The starting design is a helical minibinder of 63 residues, set against a bacterial DUF6883 domain-containing protein.

Target sequence: MKLPNPNLTVIDESKLTGYCLNMSHSDGRNKARVFQAALGLTQDNAEELRAALLQAVEAYEAIPAKRNRYGQKYVIDFPLERSLQVAIVHSVWIVRDDETFPRLVTCYVL

Starting design: NRERRRLRRIIKQLIKMLARAGASEREIKAFRAELERVAGSERELRRFIRALLRSLRRAARNQ

Here is the predicted structure of the unmutated complex.
Amino acid sequence: MKLPNPNLTVIDESKLTGYCLNMSHSDGRNKARVFQAALGLTQDNAEELRAALLQAVEAYEAIPAKRNRYGQKYVIDFPLERSLQVAIVHSVWIVRDDETFPRLVTCYVL
Amino acid sequence: NRERRRLRRIIKQLIKMLARAGASEREIKAFRAELERVAGSERELRRFIRALLRSLRRAARNQ
Repeated sequence: MKLPNPNLTVIDESKLTGYCLNMSHSDGRNKARVFQAALGLTQDNAEELRAALLQAVEAYEAIPAKRNRYGQKYVIDFPLERSLQVAIVHSVWIVRDDETFPRLVTCYVL
Repeated sequence: NRERRRLRRIIKQLIKMLARAGASEREIKAFRAELERVAGSERELRRFIRALLRSLRRAARNQ
């Protein structure tokens, strides 16, 4: 299945620059290092990751994951090519019970 | 070789994605057989990745 309302997907920029690609974040810095090493993605080119995520929600199947107290979660794994590099990106999304559109929870390179 | 292991892991993930996208069991068997055939060559593993990526992009356009 696809994400519900994939054209209405929300990605908070601070999720990418403040966490997923933040080499200084106490919990996220290892994921950020892998994004840089595998694909050359950093805070400075976060817009490329954002665009890839938005394309992925339109193109690839979403697998329902465990709910949390806020709503239904979904996983999308997708290939991302950049220059001569390729990696599989794992992305987690939520549709909150009081909303109708998906929000990015996290993403990282597998 | 660590790089060959990484490339094989990517291929296994791509085959799984193609299965979800509707590849037949015959096609999946053929993909797995090709992985075993090329497993020892980084160049051939990368070429196989490119072919799988093309197939996945075609499947994505048709959905």

The binder lays helices 1 and 3 across the target's strands and nearby loops. On helix 1, I10, Q13, L14 and M17 gather around target I88, with M17 also reaching target D77, F78 and P79. Binder R6 hydrogen-bonds to the backbone of target V86, and binder R20 rests on target I63. On helix 3, I49, L53 and L56 cover target V86, P79 and Y60, while R57 forms a salt bridge with target E81.

Every structure and every effect on binding described here is computed, not measured. Each mutant is made from, and compared with, the baseline, meaning the best design so far. Mutations are always in the binder.

## Mutant 1: L53->K

L53->K scores level with the baseline. The leucine touches target P79 and E81, whereas the lysine keeps only P79, despite a charge that could suit E81. Elsewhere, binder R57 and A60 gain target Y60 while binder L56 loses target P79, part of a reshuffle whose gains and losses may cancel.

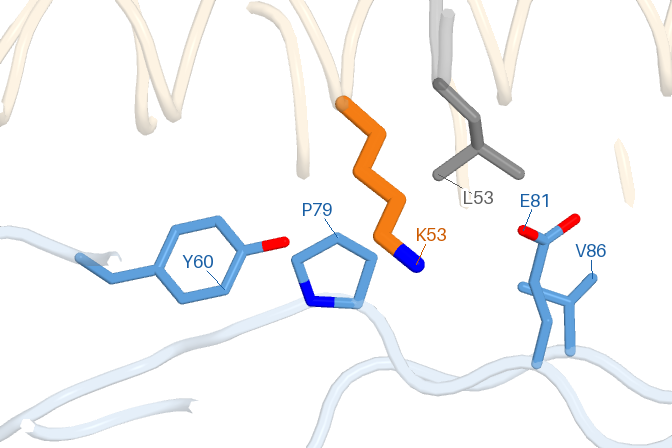
L53->K, with the old side chain in gray, the new one in orange, and target Y60, P79, E81 and V86 in blue. Each close-up shows one of several predicted models, with close polar atoms joined by dashes; a bond that most other predictions lack is treated as absent in the text.

## Mutant 2: I10->V/R20->L

I10->V/R20->L leaves predicted binding about the same. The smaller valine trades target I88 for V86, and L20 lets go of target I63. A new hydrogen bond from binder R46 to the backbone of target L84 may help compensate.

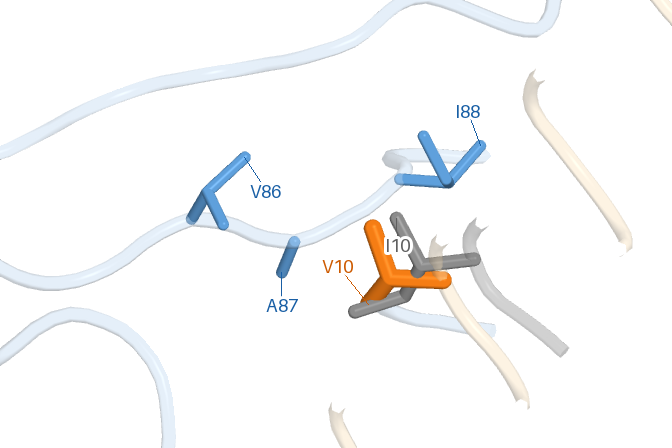
I10->V beside target V86, A87 and I88.

## Mutant 3: R20->E/L56->R

R20->E/L56->R scores below the baseline. The mutant cannot be placed reliably, so only the old contacts offer clues. Binder L56 lies against target Y60 and P79, ring surfaces that probably suit leucine better than a charged arginine, although the charge reversal at position 20 could also be responsible.

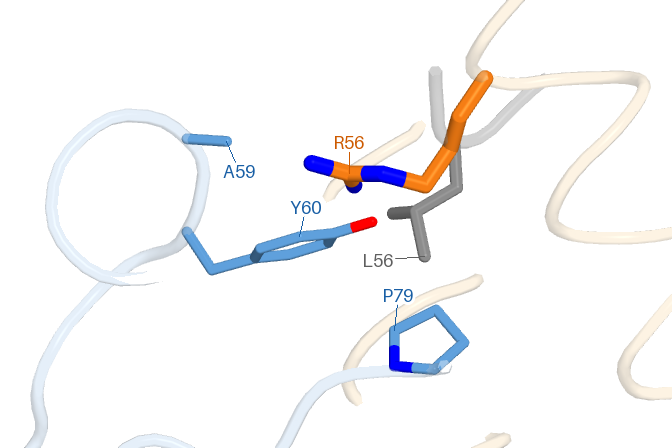
L56->R with target A59, Y60 and P79.

## Mutant 4: R20->D/R50->E

By the model, R20->D/R50->E is less likely to bind than the baseline, and its placement is uncertain. Of the original arginines, R20 touches target I63 and R50 has no steady partner. Turning both into acids may bring repulsion from a target face that carries E61, D77 and E81.

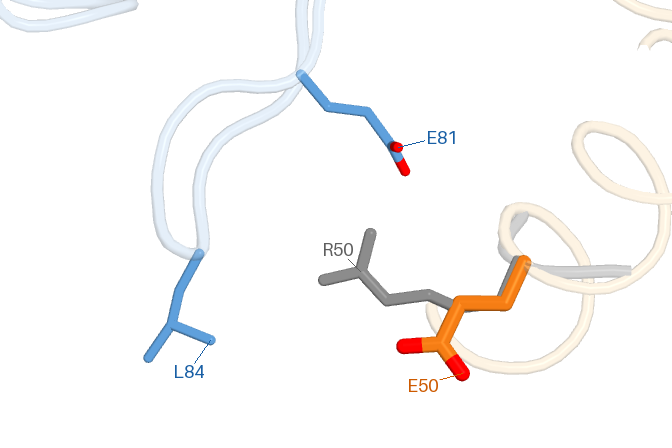
R50->E, laid onto the baseline's pose, near target E81 and L84.

## Mutant 5: Q13->N

Q13->N scores above the baseline and is carried forward. Asparagine keeps the amide on a side chain one carbon shorter, and it still touches target I88. The only other difference is that binder L14 loses target P79, so the contacts do not explain the gain.

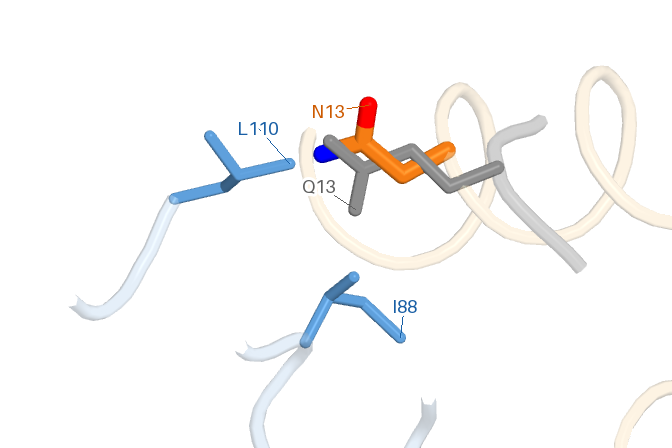
Q13->N beside target I88 and L110.

## Mutant 6: N13->P/S55->R

N13->P/S55->R falls far below the baseline, with no dependable bound structure. Binder N13 sits on target I88, whereas S55 has no steady contact. Proline lacks the backbone hydrogen that a helix needs for its hydrogen bonds, so distortion of helix 1 is the likelier cause, though the two mutations are not separated.

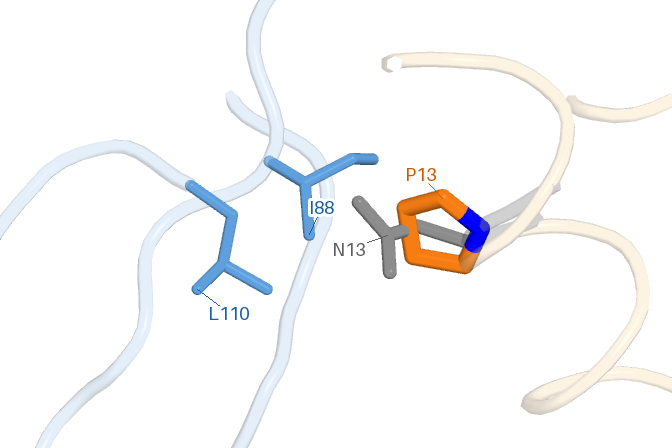
N13->P, superimposed on the baseline's pose, with target I88 and L110.

## Mutant 7: R6->Y/Q63->L

The model rates R6->Y/Q63->L less likely to bind than the baseline. Where R6 grazes target V86, tyrosine also brushes A38, A87, V109 and L110 without settling against any. At the binder's tail, leucine keeps a faint contact with target K2 and loses one with E61. Touching more residues lightly need not improve an interface.

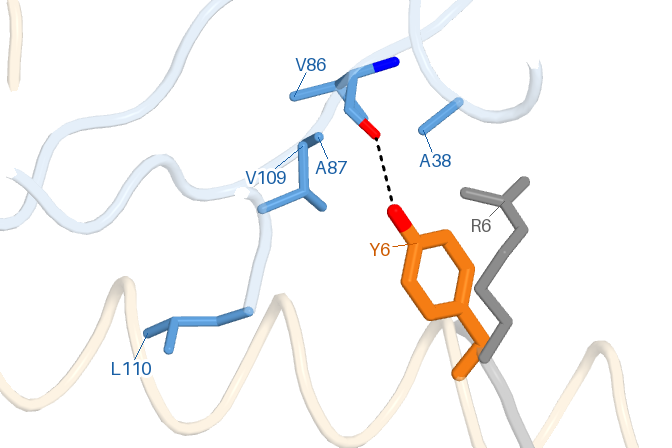
R6->Y among target A38, V86, A87, V109 and L110.

## Mutant 8: F31->Y/A60->P

F31->Y/A60->P scores far below the baseline and has no reliable position on the target. Binder A60 lies lightly against target A59 and Y60, and a proline there may disrupt the end of helix 3. Binder F31, on helix 2, has no steady target contact, so any cost of the added hydroxyl may come through the binder's own fold.

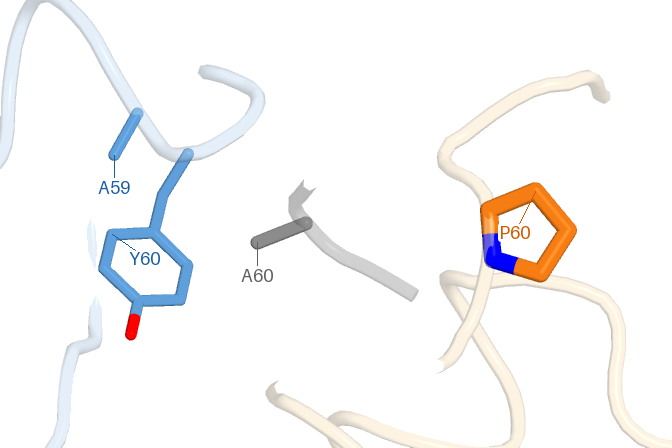
A60->P, laid onto the baseline's pose, next to target A59 and Y60.

## Mutant 9: N13->Q/R20->Q

N13->Q/R20->Q comes in below the baseline. The restored Q13 reaches target L110 as well as I88, but Q20 gives up the arginine's contacts with target E61 and I63. That loss may matter, as may undoing the earlier gain at position 13.

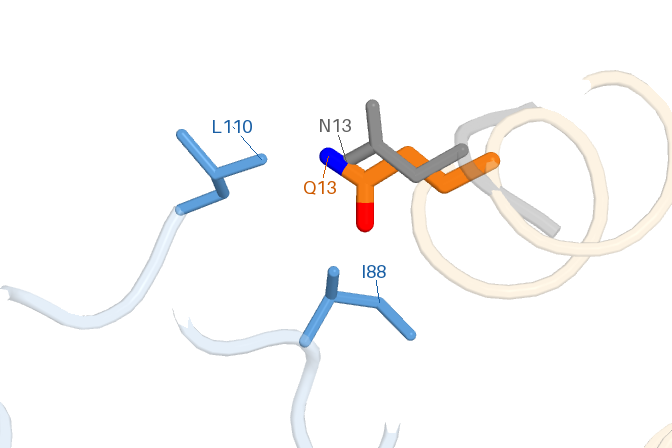
N13->Q with target I88 and L110.

## Mutant 10: L56->A

L56->A makes binding less likely, by the model. Leucine covers target Y60 and P79, while alanine's methyl group only skims Y60. Helix 1 contacts change too: I10 loses target I88, and R20 leaves target I63 for a salt bridge with D77. This single mutation suggests that position 56 needs hydrophobic bulk, which the new salt bridge does not replace.

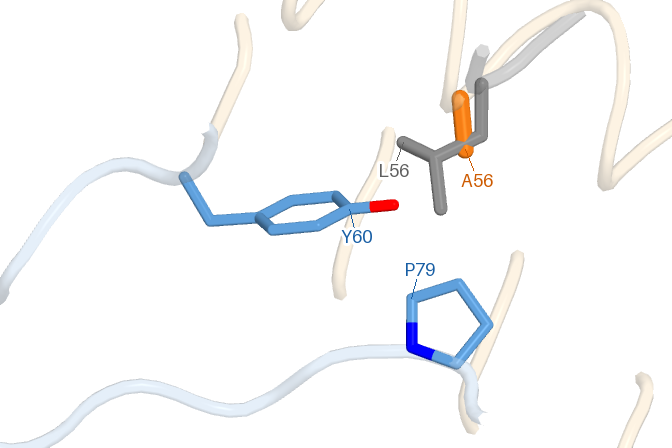
L56->A facing target Y60 and P79.

## Mutant 11: M17->L/R50->F

M17->L/R50->F scores above the baseline, and both mutations are kept. L17 retains the methionine's contacts with target D77 and F78 but drops I88. F50 lightly meets target E81 and L84, where arginine had no lasting contact. The less flexible leucine or the added nonpolar ring could be helping, and neither can be credited alone.

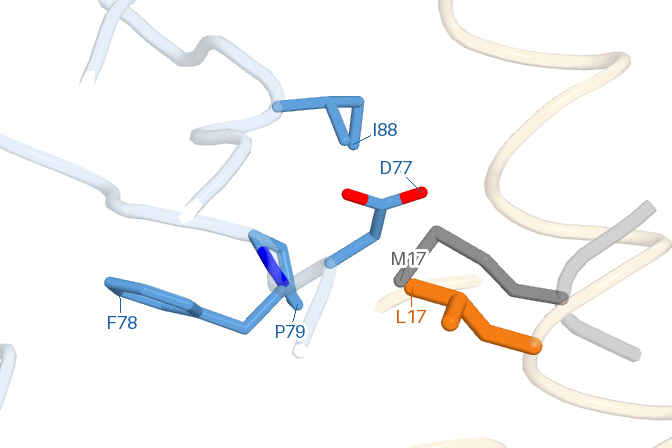
M17->L against target D77, F78, P79 and I88.

## Mutant 12: R6->L

With R6->L, the design scores below the baseline. The arginine's light contact with target V86 disappears, and binder I10 loses target I88. Arginine's long reach and hydrogen-bonding tip may suit this edge of the site, and leucine offers neither.

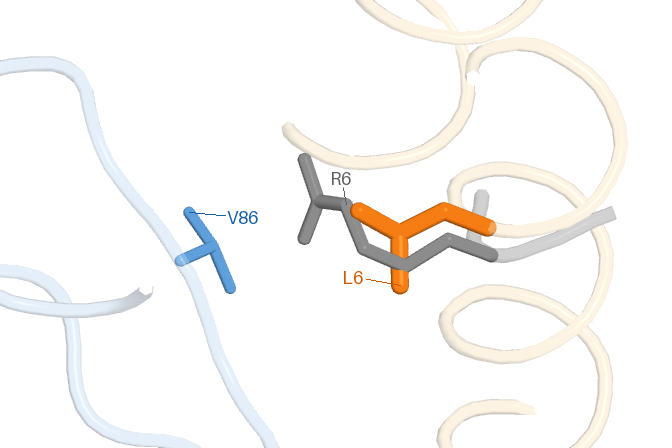
R6->L near target V86.

## Mutant 13: R6->A/L17->Y

R6->A/L17->Y is far less likely to bind, according to the model, which cannot settle on a placement. Alanine removes the side chain that grazes target V86, while tyrosine may be too bulky for the space L17 fills against target D77 and F78. Both could contribute.

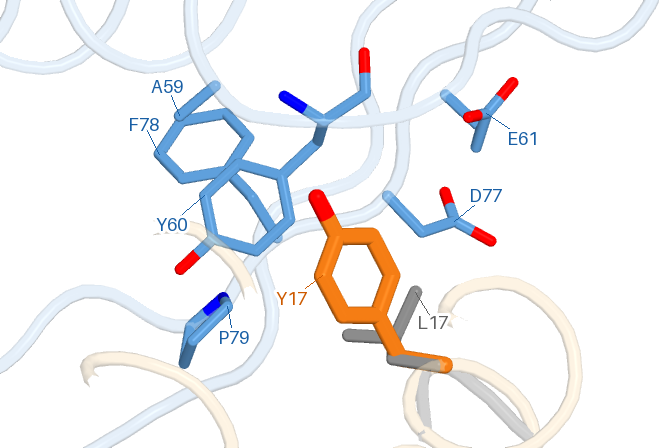
L17->Y, overlaid on the baseline's pose, amid target Y60, D77, F78 and P79.

## Mutant 14: N13->D/R57->L

N13->D/R57->L drops far below the baseline, and its bound arrangement is uncertain. Leucine cannot make the salt bridge that R57 forms with target E81. Aspartate matches asparagine in size but would set a negative charge beside the nonpolar target I88. Both mutations also make the binder less positive, a plausible handicap at this acidic site.

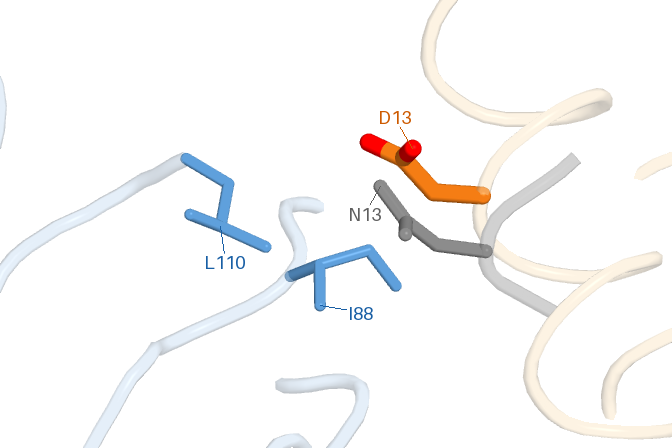
N13->D beside target I88 and L110.

## Mutant 15: K16->R/R20->Q

K16->R/R20->Q is more likely to bind, by the model, and becomes the baseline. K16 has no steady partner, but arginine, with its longer reach and broad charged tip, forms a salt bridge with target D77. Q20 preserves the contact with target I63. The new bridge is a plausible source of the gain, although K16->R is not tested alone.

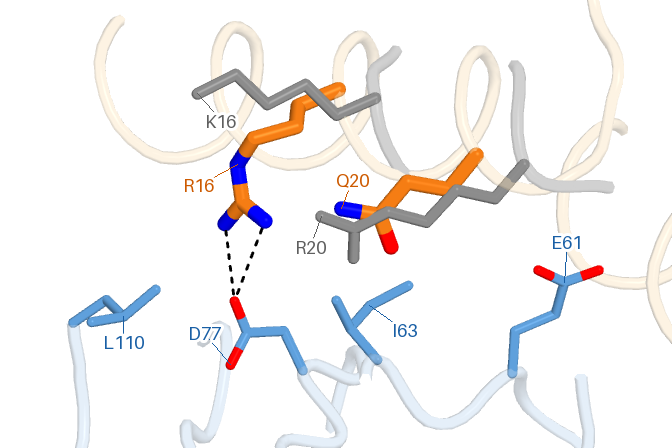
K16->R/R20->Q with target E61, I63, D77 and L110.

## Mutant 16: N13->Q/L17->I

N13->Q/L17->I roughly ties with the baseline and is not kept. Q13 adds target L110 to its contact with I88, and I17 adds target Y60 and I88 to D77 and F78. Further contacts appear elsewhere, including a hydrogen bond from binder Q63 to target K2. These additions may merely offset the loss of N13, but the contacts alone do not explain the tie.

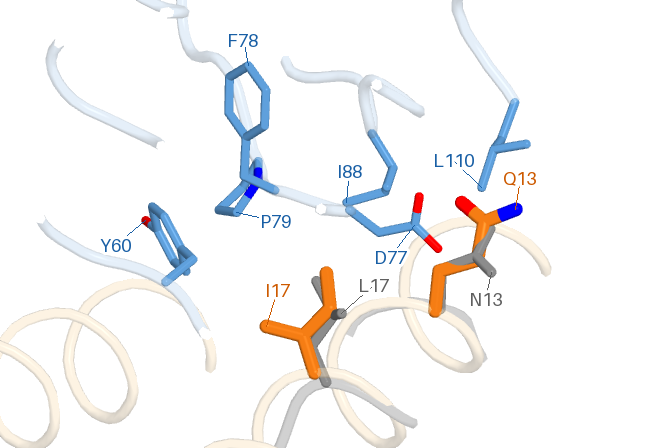
N13->Q/L17->I with target Y60, D77, F78, P79, I88 and L110.

## Mutant 17: L7->Q/G40->N

L7->Q/G40->N scores above the baseline and replaces it. Neither position 7, on helix 1, nor position 40, in a loop, has a steady target contact before or after. Yet binder R6 and R46 gain hydrogen bonds to the backbone of target V86 and L84, respectively, and binder L53 regains target E81. The effect is presumably indirect, perhaps a small change in how the helices sit.

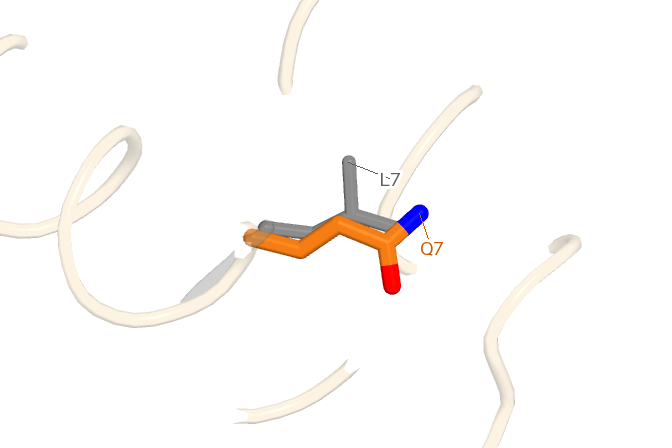
L7->Q, with no target residue near enough to be drawn.

## Mutant 18: L53->E/A60->L

L53->E/A60->L scores far below the baseline and yields no trustworthy pose. Binder L53 lies on target P79 and E81, so glutamate would face a like charge, which could explain the contrast with the tolerated lysine. Leucine may also crowd target Y60, against which the binder's small A60 rests.

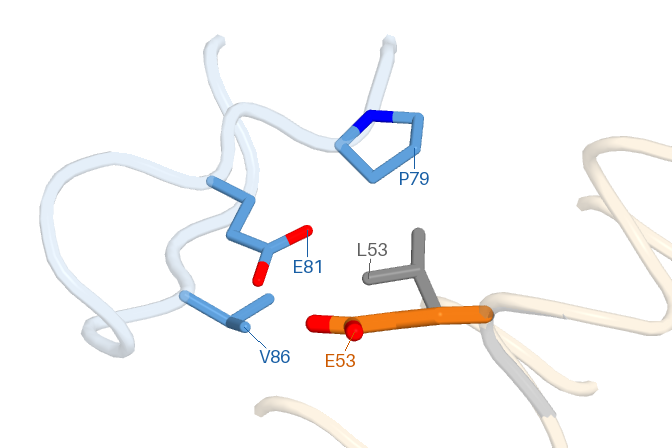
L53->E, laid onto the baseline's pose, near target P79, E81 and V86.

## The resulting design

The best design overall is mutant 17, which carries L7->Q/Q13->N/K16->R/M17->L/R20->Q/G40->N/R50->F relative to the start. It scores far above the starting design, and its interface is predicted with confidence.

Final sequence: NRERRRQRRIIKNLIRLLAQAGASEREIKAFRAELERVANSERELRRFIFALLRSLRRAARNQ

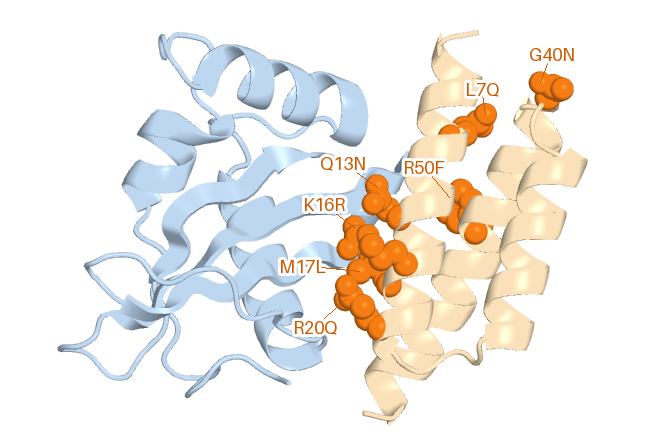
The whole final complex, with the target in pale blue, the binder in pale orange, and side chains that differ from the start as orange spheres.

## What this target wants

The predictions favor a mostly aliphatic center spread across two helices. On helix 1, I10 and L14 cover target I88 and L17 meets target D77 and F78, with a short, neutral asparagine preferred at position 13. On helix 3, I49 and F50 lie on target V86, L53 on target P79 and E81, and L56 on target Y60 and P79. The case for hydrophobic bulk is clearest at position 56, while position 53 also accepts lysine.

Around that center, the predictions favor arginines. Binder R16 and R57 pair with target D77 and E81, and binder R6 and R46 hydrogen-bond to the target backbone at V86 and L84. Positions away from the interface also deserve attention, as the joint change at binder 7 and 40 shows.

The model disfavors replacing binder R6 or shrinking L56. Paired mutations, where blame is less certain, also argue against proline in the contacting helices, acids at binder positions 13, 20, 50 and 53, removal of R57, and bulkier residues such as tyrosine at 17 or leucine at 60. Overall, predicted binding appears to depend more on matching size and charge to the site than on adding contacts.